How can an antibody grip a helical surface where oily side chains lie among charged ones? It has to cover the hydrophobic patches without stranding the charges beside them. That is the problem posed by the flagellar protein FlaF from Phyllobacterium. All structures and binding effects here come from computation, not from laboratory measurement.

Target sequence, possibly a single domain: MYQARYDDIMNDGADEARERERSLFDQSIVMLEAARDESGYASKGVEAVYFTSRLWMIVIEDLGSPANGLPPQLRASLISIGLFILRQLEAIRQETSRDYDSIIDITKTIRDGL

Starting antibody Fv: VH: QVQLQQSGSEMARPGASVKLPCKASGDIFDFRPIHWVKQRHGHGPEWIGNIQPGRPHTNYAEKFKNKVTLTVDRSSRTVYMHLSRLTSEDSAVYYCTRRSFLGPRYYWGQGTSLTVSS VL: DILMTQTPLSLPVSLGDQASISCRSSQNFLDIDGNIYREWYLQRPGQSPKLLIYKTSMRASGVPDRFSGSGSGTDFTLKISRVEAEDLGIYYCFQLYSRPRTFGGGTKLEIK

Predicted complex (target, then binder):
């Protein structure tokens, strides 16, 4: 509890590490974990899918531009990952999957490589 | 294609206030901070501060805390930089900028040239 | 604020020359990840600054391999192995370690 409250305060700071996409991917992870752990409730799943889908749609659009600055091959690979995540989120939304862990694990890998 | 659109030129008298717009295109507005940079002619750029529009939160360099206020109009996807109590020292080009996702580059507005003179 | 001191302030060259620009920060960047906080920008007349080098030594996409960055501690350097006309302008070092983020004062690369 104290650590989470402290992190909320520090997330509003000017630390350059927080300018990177880490905080957005952290928020996606937290929401997906809450949805995975929810028993009998659908509301956290809806919110997690909505936030994470919006995030990846925007990220994919940005990666599609050479102005992004990453090498083209890396951009294409990250776009492919984002499209996979969007397909998995749609399966969760349609209740044909509850595999939050695959999305969480990939998102952690992307966050940690930032 | 323009990611951040700014006004080109602004004129003001000493002691007045101005409000400089930075309009973001697309849905990215809620996910990335918009930063502002001041560049006086013949000088290097200076970071002023930023605003996170989706959860409006602002950060300012100490030098600008009493000069600048950043606000957001979510409906028009526009961030405004308010400069108060203008002096000739405020004459500069003002850029808004935001970082690309996962990439190292920033998208820059074209800059607003502010002239403060009597 | 972290002061970024660039040298030289003006660097006259002939096309084809090597160029070297130095930057010194007023404090060390803490810990193992110090490299991620150093960048170089080029500003051509009438344009906004454009990123050349990030994470001390990584070239942004589209930046020619004649540009190289290096450094450790408080000192870092941008080198251009063979200056071309498109390289002329003002170069800025930049730190993202501490708020406020600060640019160096600039180095004007110009023809002799």
């Amino acid at each position: 509890m104290y650590q989470a409250r402290y992190d909320d305060i520090m997330n509003d700071g000017a630390d350059e590490a927080r300018e990177r996409e880490r905080s957005l991917f952290d928020q996606s992870i937290v929401m997906l974990e809450a949805a995975r752990d929810e028993s009998g409730y659908a509301s956290k799943g809806v919110e997690a899918v909505y936030f994470t889908s919006r995030l990846w749609m925007i990220v994919i659009e940005d990666l599609g531009s050479p102005a992004n600055g990453l090498p083209p091959q890396l951009r294409a690979s990250l776009i492919s990952i984002g499209l996979f995540i969007l397909r998995q989120l749609e399966a969760i939304r349609q209740e044909t999957s509850r595999d939050y862990d695959s999305i969480i694990d990939i998102t952690k890998t992307i966050r940690d490589g930032l | 294609q323009v990611q951040l659109q700014q006004s080109g030129s602004e004129m003001a008298r000493p002691g007045a206030s101005v409000k400089l717009p930075c309009k973001a295109s697309g849905d990215i507005f809620d996910f990335r901070p918009i930063h502002w940079v001041k560049q006086r002619h013949g000088h290097g750029p200076e970071w002023i501060g930023n605003i996170q529009p989706g959860r409006p939160h602002t950060n300012y360099a100490e030098k600008f805390k009493n000069k600048v206020t950043l606000t957001v109009d979510r409906s028009s996807r526009t961030v405004y930089m308010h400069l108060s109590r203008l002096t000739s020292e405020d004459s500069a080009v003002y850029y808004c900028t935001r970082r690309s996702f996962l990439g190292p580059r920033y998208y820059w507005g074209q800059g607003t040239s502010l002239t403060v003179s009597s | 604020d972290i002061l970024m001191t660039q040298t030289p302030l003006s660097l006259p060259v002939s096309l084809g020359d090597q160029a070297s620009i130095s930057c010194r920060s007023s404090q060390n960047f803490l810990d193992i990840d110090g490299n991620i906080y150093r960048e170089w920008y080029l500003q051509r007349p009438g344009q906004s600054p454009k990123l050349l080098i990030y994470k001390t030594s990584m070239r942004a996409s589209g930046v020619p391999d004649r540009f190289s960055g290096s450094g450790s501690g408080t000192d870092f350097t941008l080198k251009i192995s063979r200056v071309e006309a498109e390289d002329l302008g003002i170069y800025y070092c930049f730190q993202l370690y501490s708020r406020p983020r600060t640019f160096g004062g600039g180095t004007k690369l110009e023809i002799k």

Numbering runs sequentially along each chain. Antibody residues are marked heavy or light, and all others belong to FlaF. Each mutant is built on the current lead and compared with it.

Q: Heavy Leu102, in CDR-H3, nestles against Phe25, Val59, Leu63 and Leu114. Heavy Gly103 grazes Asn68 and Leu70, and light Arg99 grazes Gly13. What if they become Val, Tyr and Ile, respectively?

A: The mutant is predicted to diminish binding sharply, and no reliable pose emerges. Valine may fall short of the hydrophobic patch, or tyrosine may crowd the loop.

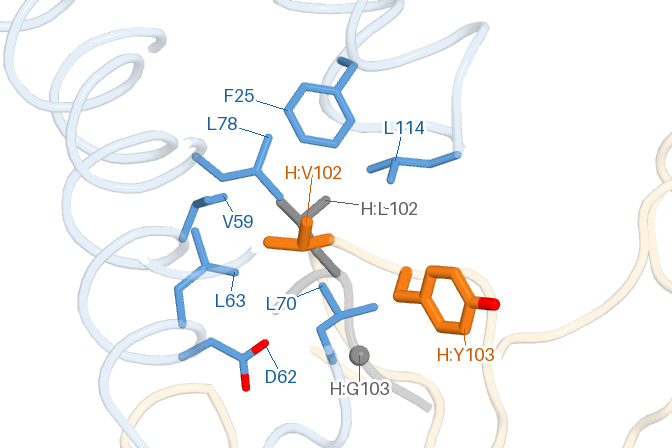
Heavy Leu102 to Val and Gly103 to Tyr near Phe25, Val59 and Leu70, with old side chains gray, new ones orange and target residues blue. Throughout, dashed lines are the polar contacts of just the one model drawn; some don't hold up in repeat predictions, and the text doesn't count them.

Q: Heavy Arg105 rests on Gly69, which light Ala60 brushes. What about heavy Arg105 to Asp with light Ala60 to Met?

A: The pair is predicted to diminish binding. The pose is uncertain, so contacts cannot say whether reversed charge or added bulk is responsible.

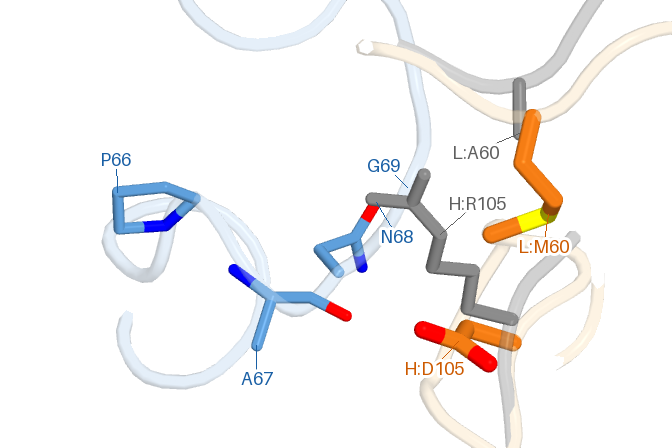
Heavy Arg105 to Asp and light Ala60 to Met near Asn68 and Gly69.

Q: Heavy Phe101 lies against Glu21, Leu24, Val59 and Asp62, its backbone hydrogen-bonding to Asp62 and Asn68. Heavy Arg55 has no steady contact. What if both become Leu?

A: Predicted binding is greatly diminished, with no dependable pose. Branched leucine may fit the ring's place poorly, though the other mutation could contribute.

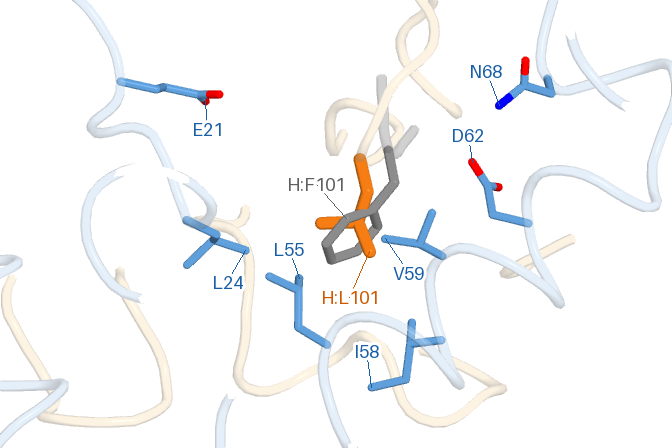
Heavy Phe101 to Leu among Glu21, Leu24, Val59 and Asp62.

Q: Heavy Gln52, in CDR-H2, makes no lasting contact. What does heavy Gln52 to Asn do?

A: Binding is predicted to stay about the same, so the lead stands. The shorter amide only skims Asn11 and Arg20, probably contributing little.

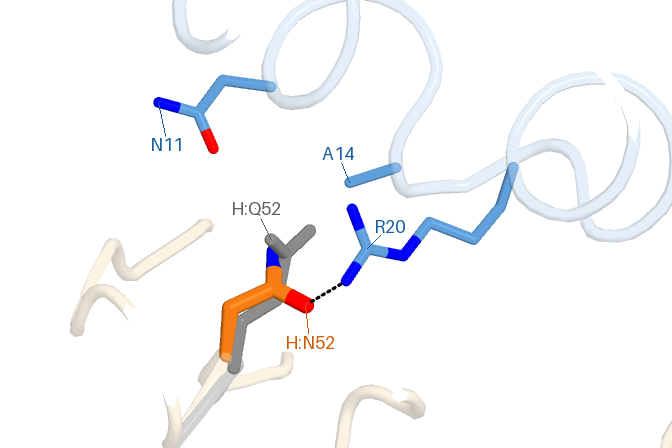
Heavy Gln52 to Asn near Asn11 and Arg20.

Q: Heavy Asp30 forms a salt bridge with Arg54, heavy Leu102 occupies the hydrophobic patch, and light Arg101 grazes Glu16. What if they become Asn, Asp and Tyr, respectively?

A: Together they are predicted to diminish binding severely, leaving the pose unresolved. Burying a carboxylate among oily side chains is a likely cost.

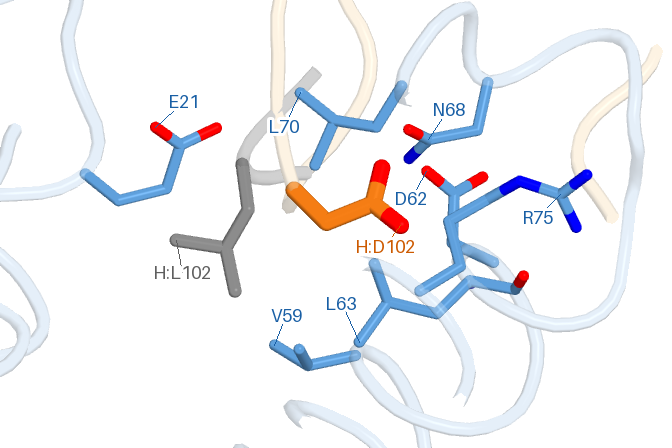
Heavy Leu102 to Asp, overlaid on the lead's pose, near Glu21, Val59 and Leu63.

Q: Heavy Ile28, in CDR-H1, leans on Ile58. What follows from heavy Ile28 to Ser?

A: This is predicted to boost binding and becomes the current lead. Serine hardly reaches Ile58, while heavy Arg99 replaces heavy Arg32 as the salt-bridge partner of Glu21. A smaller residue perhaps lets the loops settle differently.

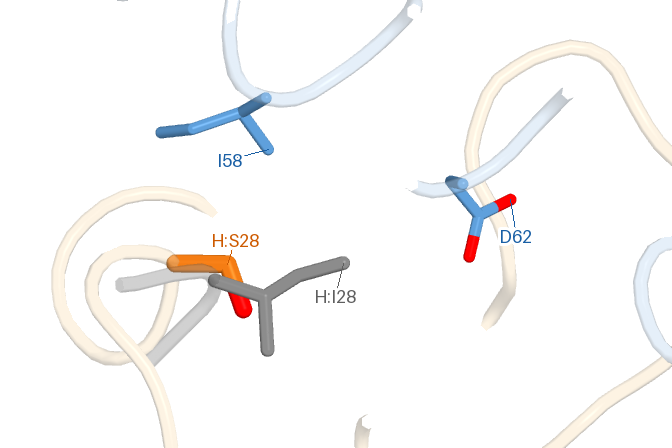
Heavy Ile28 to Ser beside Ile58 and Asp62.

Q: Heavy Ser28 brushes Ile58, and light Arg101 now brushes Ala17. How does heavy Ser28 to Arg fare with light Arg101 to Pro?

A: The combination is predicted to diminish binding. The new arginine meets Ile58 and pairs with Glu61, while proline has no steady contact. Bulk or proline's rigidity may outweigh the added salt bridge.

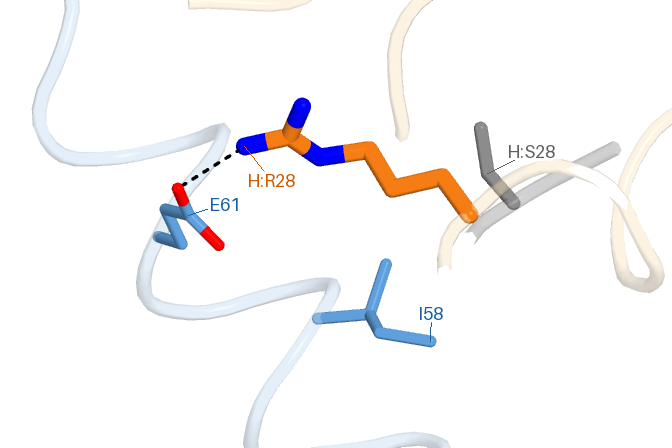
Heavy Ser28 to Arg beside Ile58 and Glu61.

Q: Heavy Arg55 grazes Tyr2, while heavy Phe101 and heavy Leu102 cover the hydrophobic surface around Val59. What if they become His, Asp and His, respectively?

A: Expected binding diminishes steeply, and no trustworthy pose remains. Polar groups probably suit this surface badly, especially an acid beside Asp62.

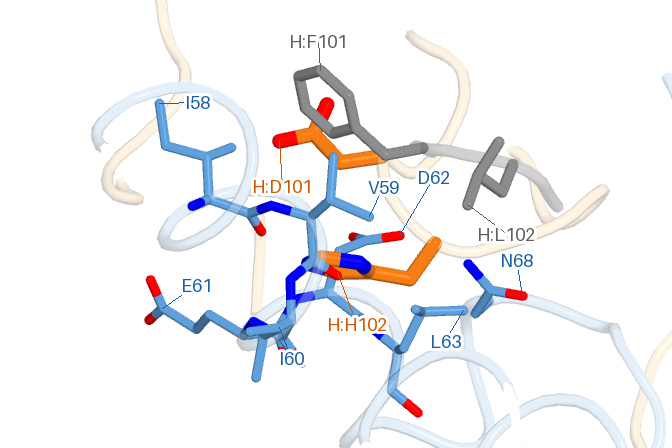
Heavy Phe101 to Asp and Leu102 to His, overlaid on the lead's pose, near Val59, Asp62 and Leu63.

Q: Heavy Asp30 still pairs with Arg54. What about heavy Asp30 to Val?

A: Predicted binding is essentially unchanged, and the lead is kept. The pose shifts and valine just skims Arg54, suggesting that this salt bridge is dispensable here.

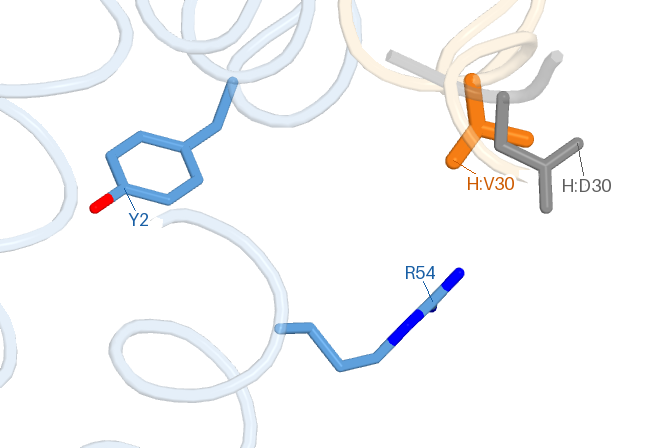
Heavy Asp30 to Val near Tyr2 and Arg54.

Q: Heavy Gly103 lightly touches Asn68 and Leu70, as light Tyr97 does Ala14 and Asp15. What comes of heavy Gly103 to Ser with light Tyr97 to Ile?

A: They are predicted to boost binding, and both carry forward. In a shifted pose, serine sits against Asn68 and Leu70 and hydrogen-bonds to the Asn68 backbone, while isoleucine makes no steady contact. The hydroxyl plausibly helps, though neither mutation is tested alone.

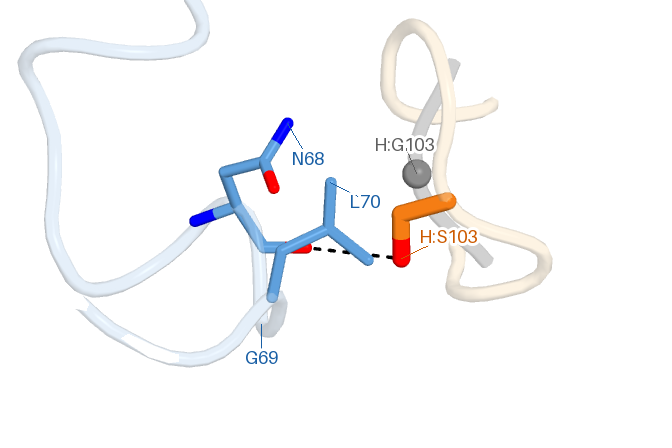
Heavy Gly103 to Ser beside Asn68, Gly69 and Leu70.

Q: Heavy Arg32 hydrogen-bonds to the Glu19 backbone and again pairs with Glu21. Light Tyr37 grazes Arg20. What about heavy Arg32 to Tyr with light Tyr37 to Glu?

A: A boost in binding is predicted, making this the current lead. The antibody adopts a different pose, with tyrosine against Arg20 and Ile58, and glutamate against Ala14 but close to the like-charged Asp15. Aromatic packing may help, but the rearrangement obscures the cause.

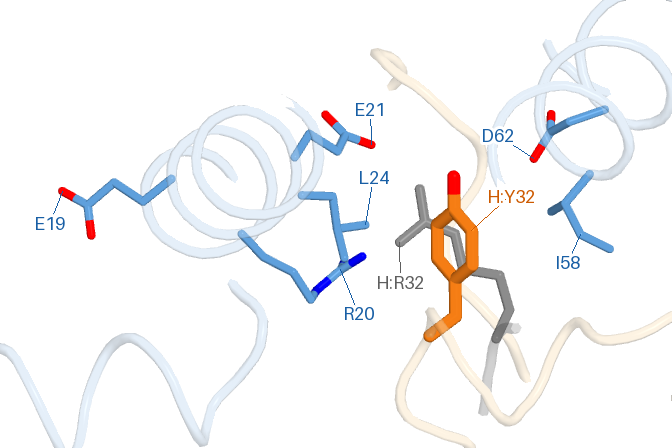
Heavy Arg32 to Tyr near Arg20, Glu21 and Ile58.

Q: Heavy Ser100 skims Glu21, Asp62, Ala67 and Asn68. Heavy Phe101 contacts Glu21, Phe25, Val59, Asp62 and Leu63, and light Ser98 has no steady partner. What if they become Ala, Met and Lys, respectively?

A: The trio is predicted to boost binding and takes over as lead. The pose shifts, and alanine meets Asn68. Methionine lies on Val59 and Asp62, preserving the backbone hydrogen bonds to Asp62 and Asn68, while lysine stays unengaged. A flexible, unbranched chain may fit well here, although the credit cannot be divided.

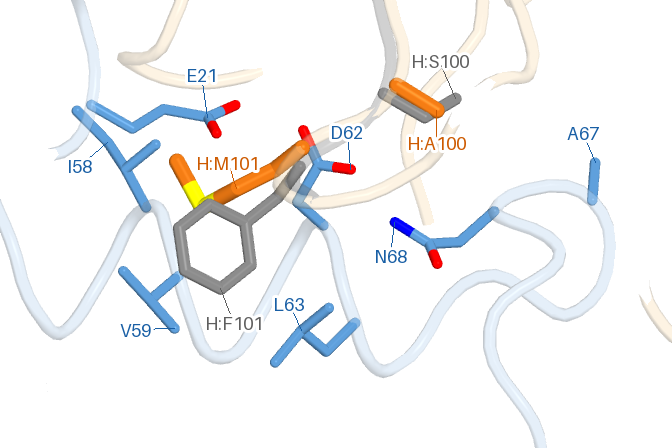
Heavy Phe101 to Met and Ser100 to Ala near Val59, Asp62 and Asn68.

Q: Heavy Leu102 now presses on Glu21 and Leu114, and light Leu96 grazes Asn11 and Gly13. How does heavy Leu102 to Gly fare with light Leu96 to Tyr?

A: This mutant is predicted to diminish binding drastically. Glycine retains the backbone hydrogen bond to Glu21 but loses the packing, which tyrosine's contact with Gly13 probably cannot replace. Light Asp31 also ends up near Asp15.

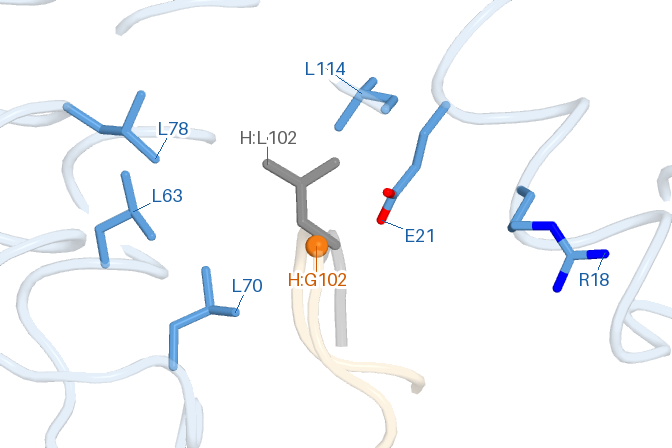
Heavy Leu102 to Gly near Glu21, Leu63 and Leu114.

Q: Heavy Gln52 remains unengaged, and light Arg99 brushes Asp7 and Asn11. What about heavy Gln52 to Asn with light Arg99 to Gly?

A: Little change in binding is predicted, and neither is kept. Asparagine finds no partner, while the glycine backbone hydrogen-bonds to Asn11. Gains around Asp12 and Ala14 may be offset by heavy Phe31 losing its bond to Arg20.

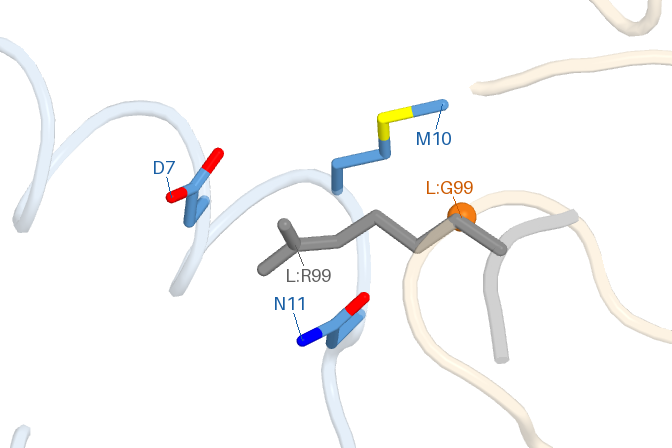
Light Arg99 to Gly near Asp7, Met10 and Asn11.

Q: Heavy Ser28 still skims Ile58, and heavy His57 lacks steady contact. What if they become Phe and Lys, respectively?

A: Binding is predicted to diminish greatly. The ring settles on Ile58 and lysine stays free, but contacts with Ser65, Met10 and Arg18 disappear elsewhere. Bulk at heavy position 28 may push the loops out of place.

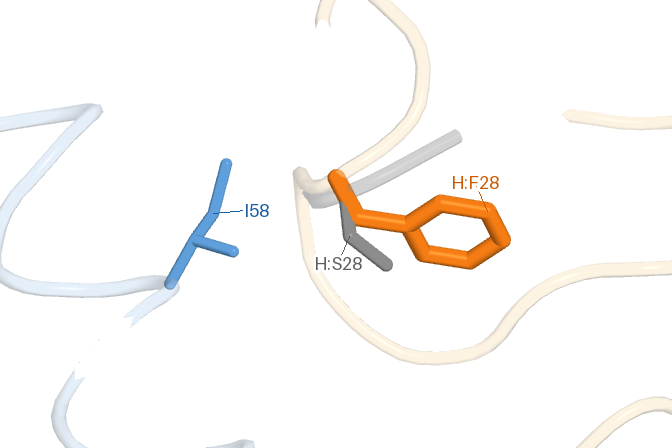
Heavy Ser28 to Phe beside Ile58.

Q: Heavy Arg98 pairs with Asp62, and heavy Ser103 hydrogen-bonds to Arg18 and Asn68. What follows from heavy Arg98 to His with heavy Ser103 to Asp?

A: The two are predicted to diminish binding substantially. The pose shifts, histidine loses hold of Asp62, and aspartate bonds to the Gly69 backbone instead of Arg18 and Asn68. Losing the salt bridge while adding an acid is a plausible cause.

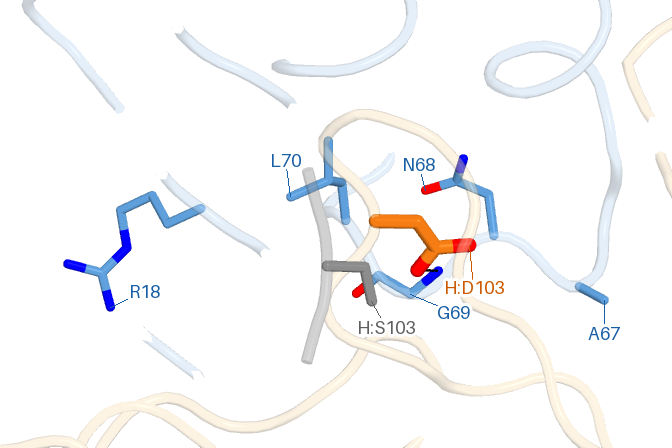
Heavy Ser103 to Asp near Arg18, Asn68 and Gly69.

The best design overall is the lead carrying heavy Ser28, Tyr32, Ala100, Met101 and Ser103, with light Glu37, Ile97 and Lys98. Its modelled interface is confident, and it is predicted to bind far better than the starting antibody.

Final sequence: VH: QVQLQQSGSEMARPGASVKLPCKASGDSFDFYPIHWVKQRHGHGPEWIGNIQPGRPHTNYAEKFKNKVTLTVDRSSRTVYMHLSRLTSEDSAVYYCTRRAMLSPRYYWGQGTSLTVSS VL: DILMTQTPLSLPVSLGDQASISCRSSQNFLDIDGNIEREWYLQRPGQSPKLLIYKTSMRASGVPDRFSGSGSGTDFTLKISRVEAEDLGIYYCFQLIKRPRTFGGGTKLEIK

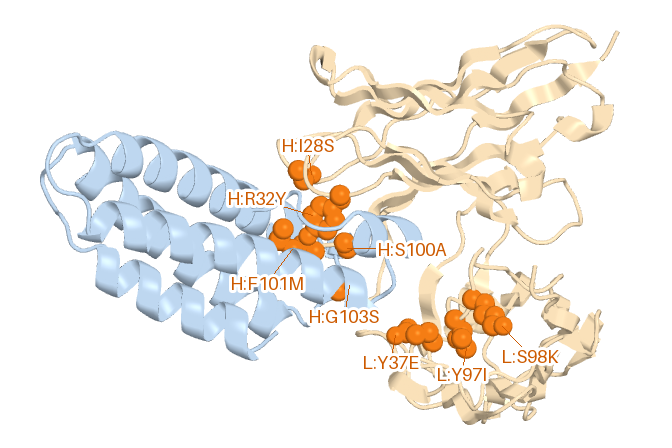
The final complex, with FlaF pale blue, the antibody pale orange and mutated side chains as orange spheres.

The predictions favor an interface carried by CDR-H3. Heavy position 101 suits methionine or phenylalanine over Val59, and heavy 102 suits leucine reaching Leu114. Their backbones hydrogen-bond to Asp62, Asn68 and Glu21. Heavy Arg98 and heavy Tyr107 supply a salt bridge and hydrogen bonds to Asp62, and small residues at heavy 100 and 103 fit against Asn68. In CDR-H1, the favored pattern is serine at heavy 28, with aromatic residues at heavy 31 and 32 near Leu24 and Glu21.

The predictions disfavor mutants that put acids at heavy 101 to 103, shrink heavy Leu102, replace heavy Arg98 or add bulk at heavy 28, although each of these changes comes with other mutations. An extra contact alone is no guarantee of better predicted binding.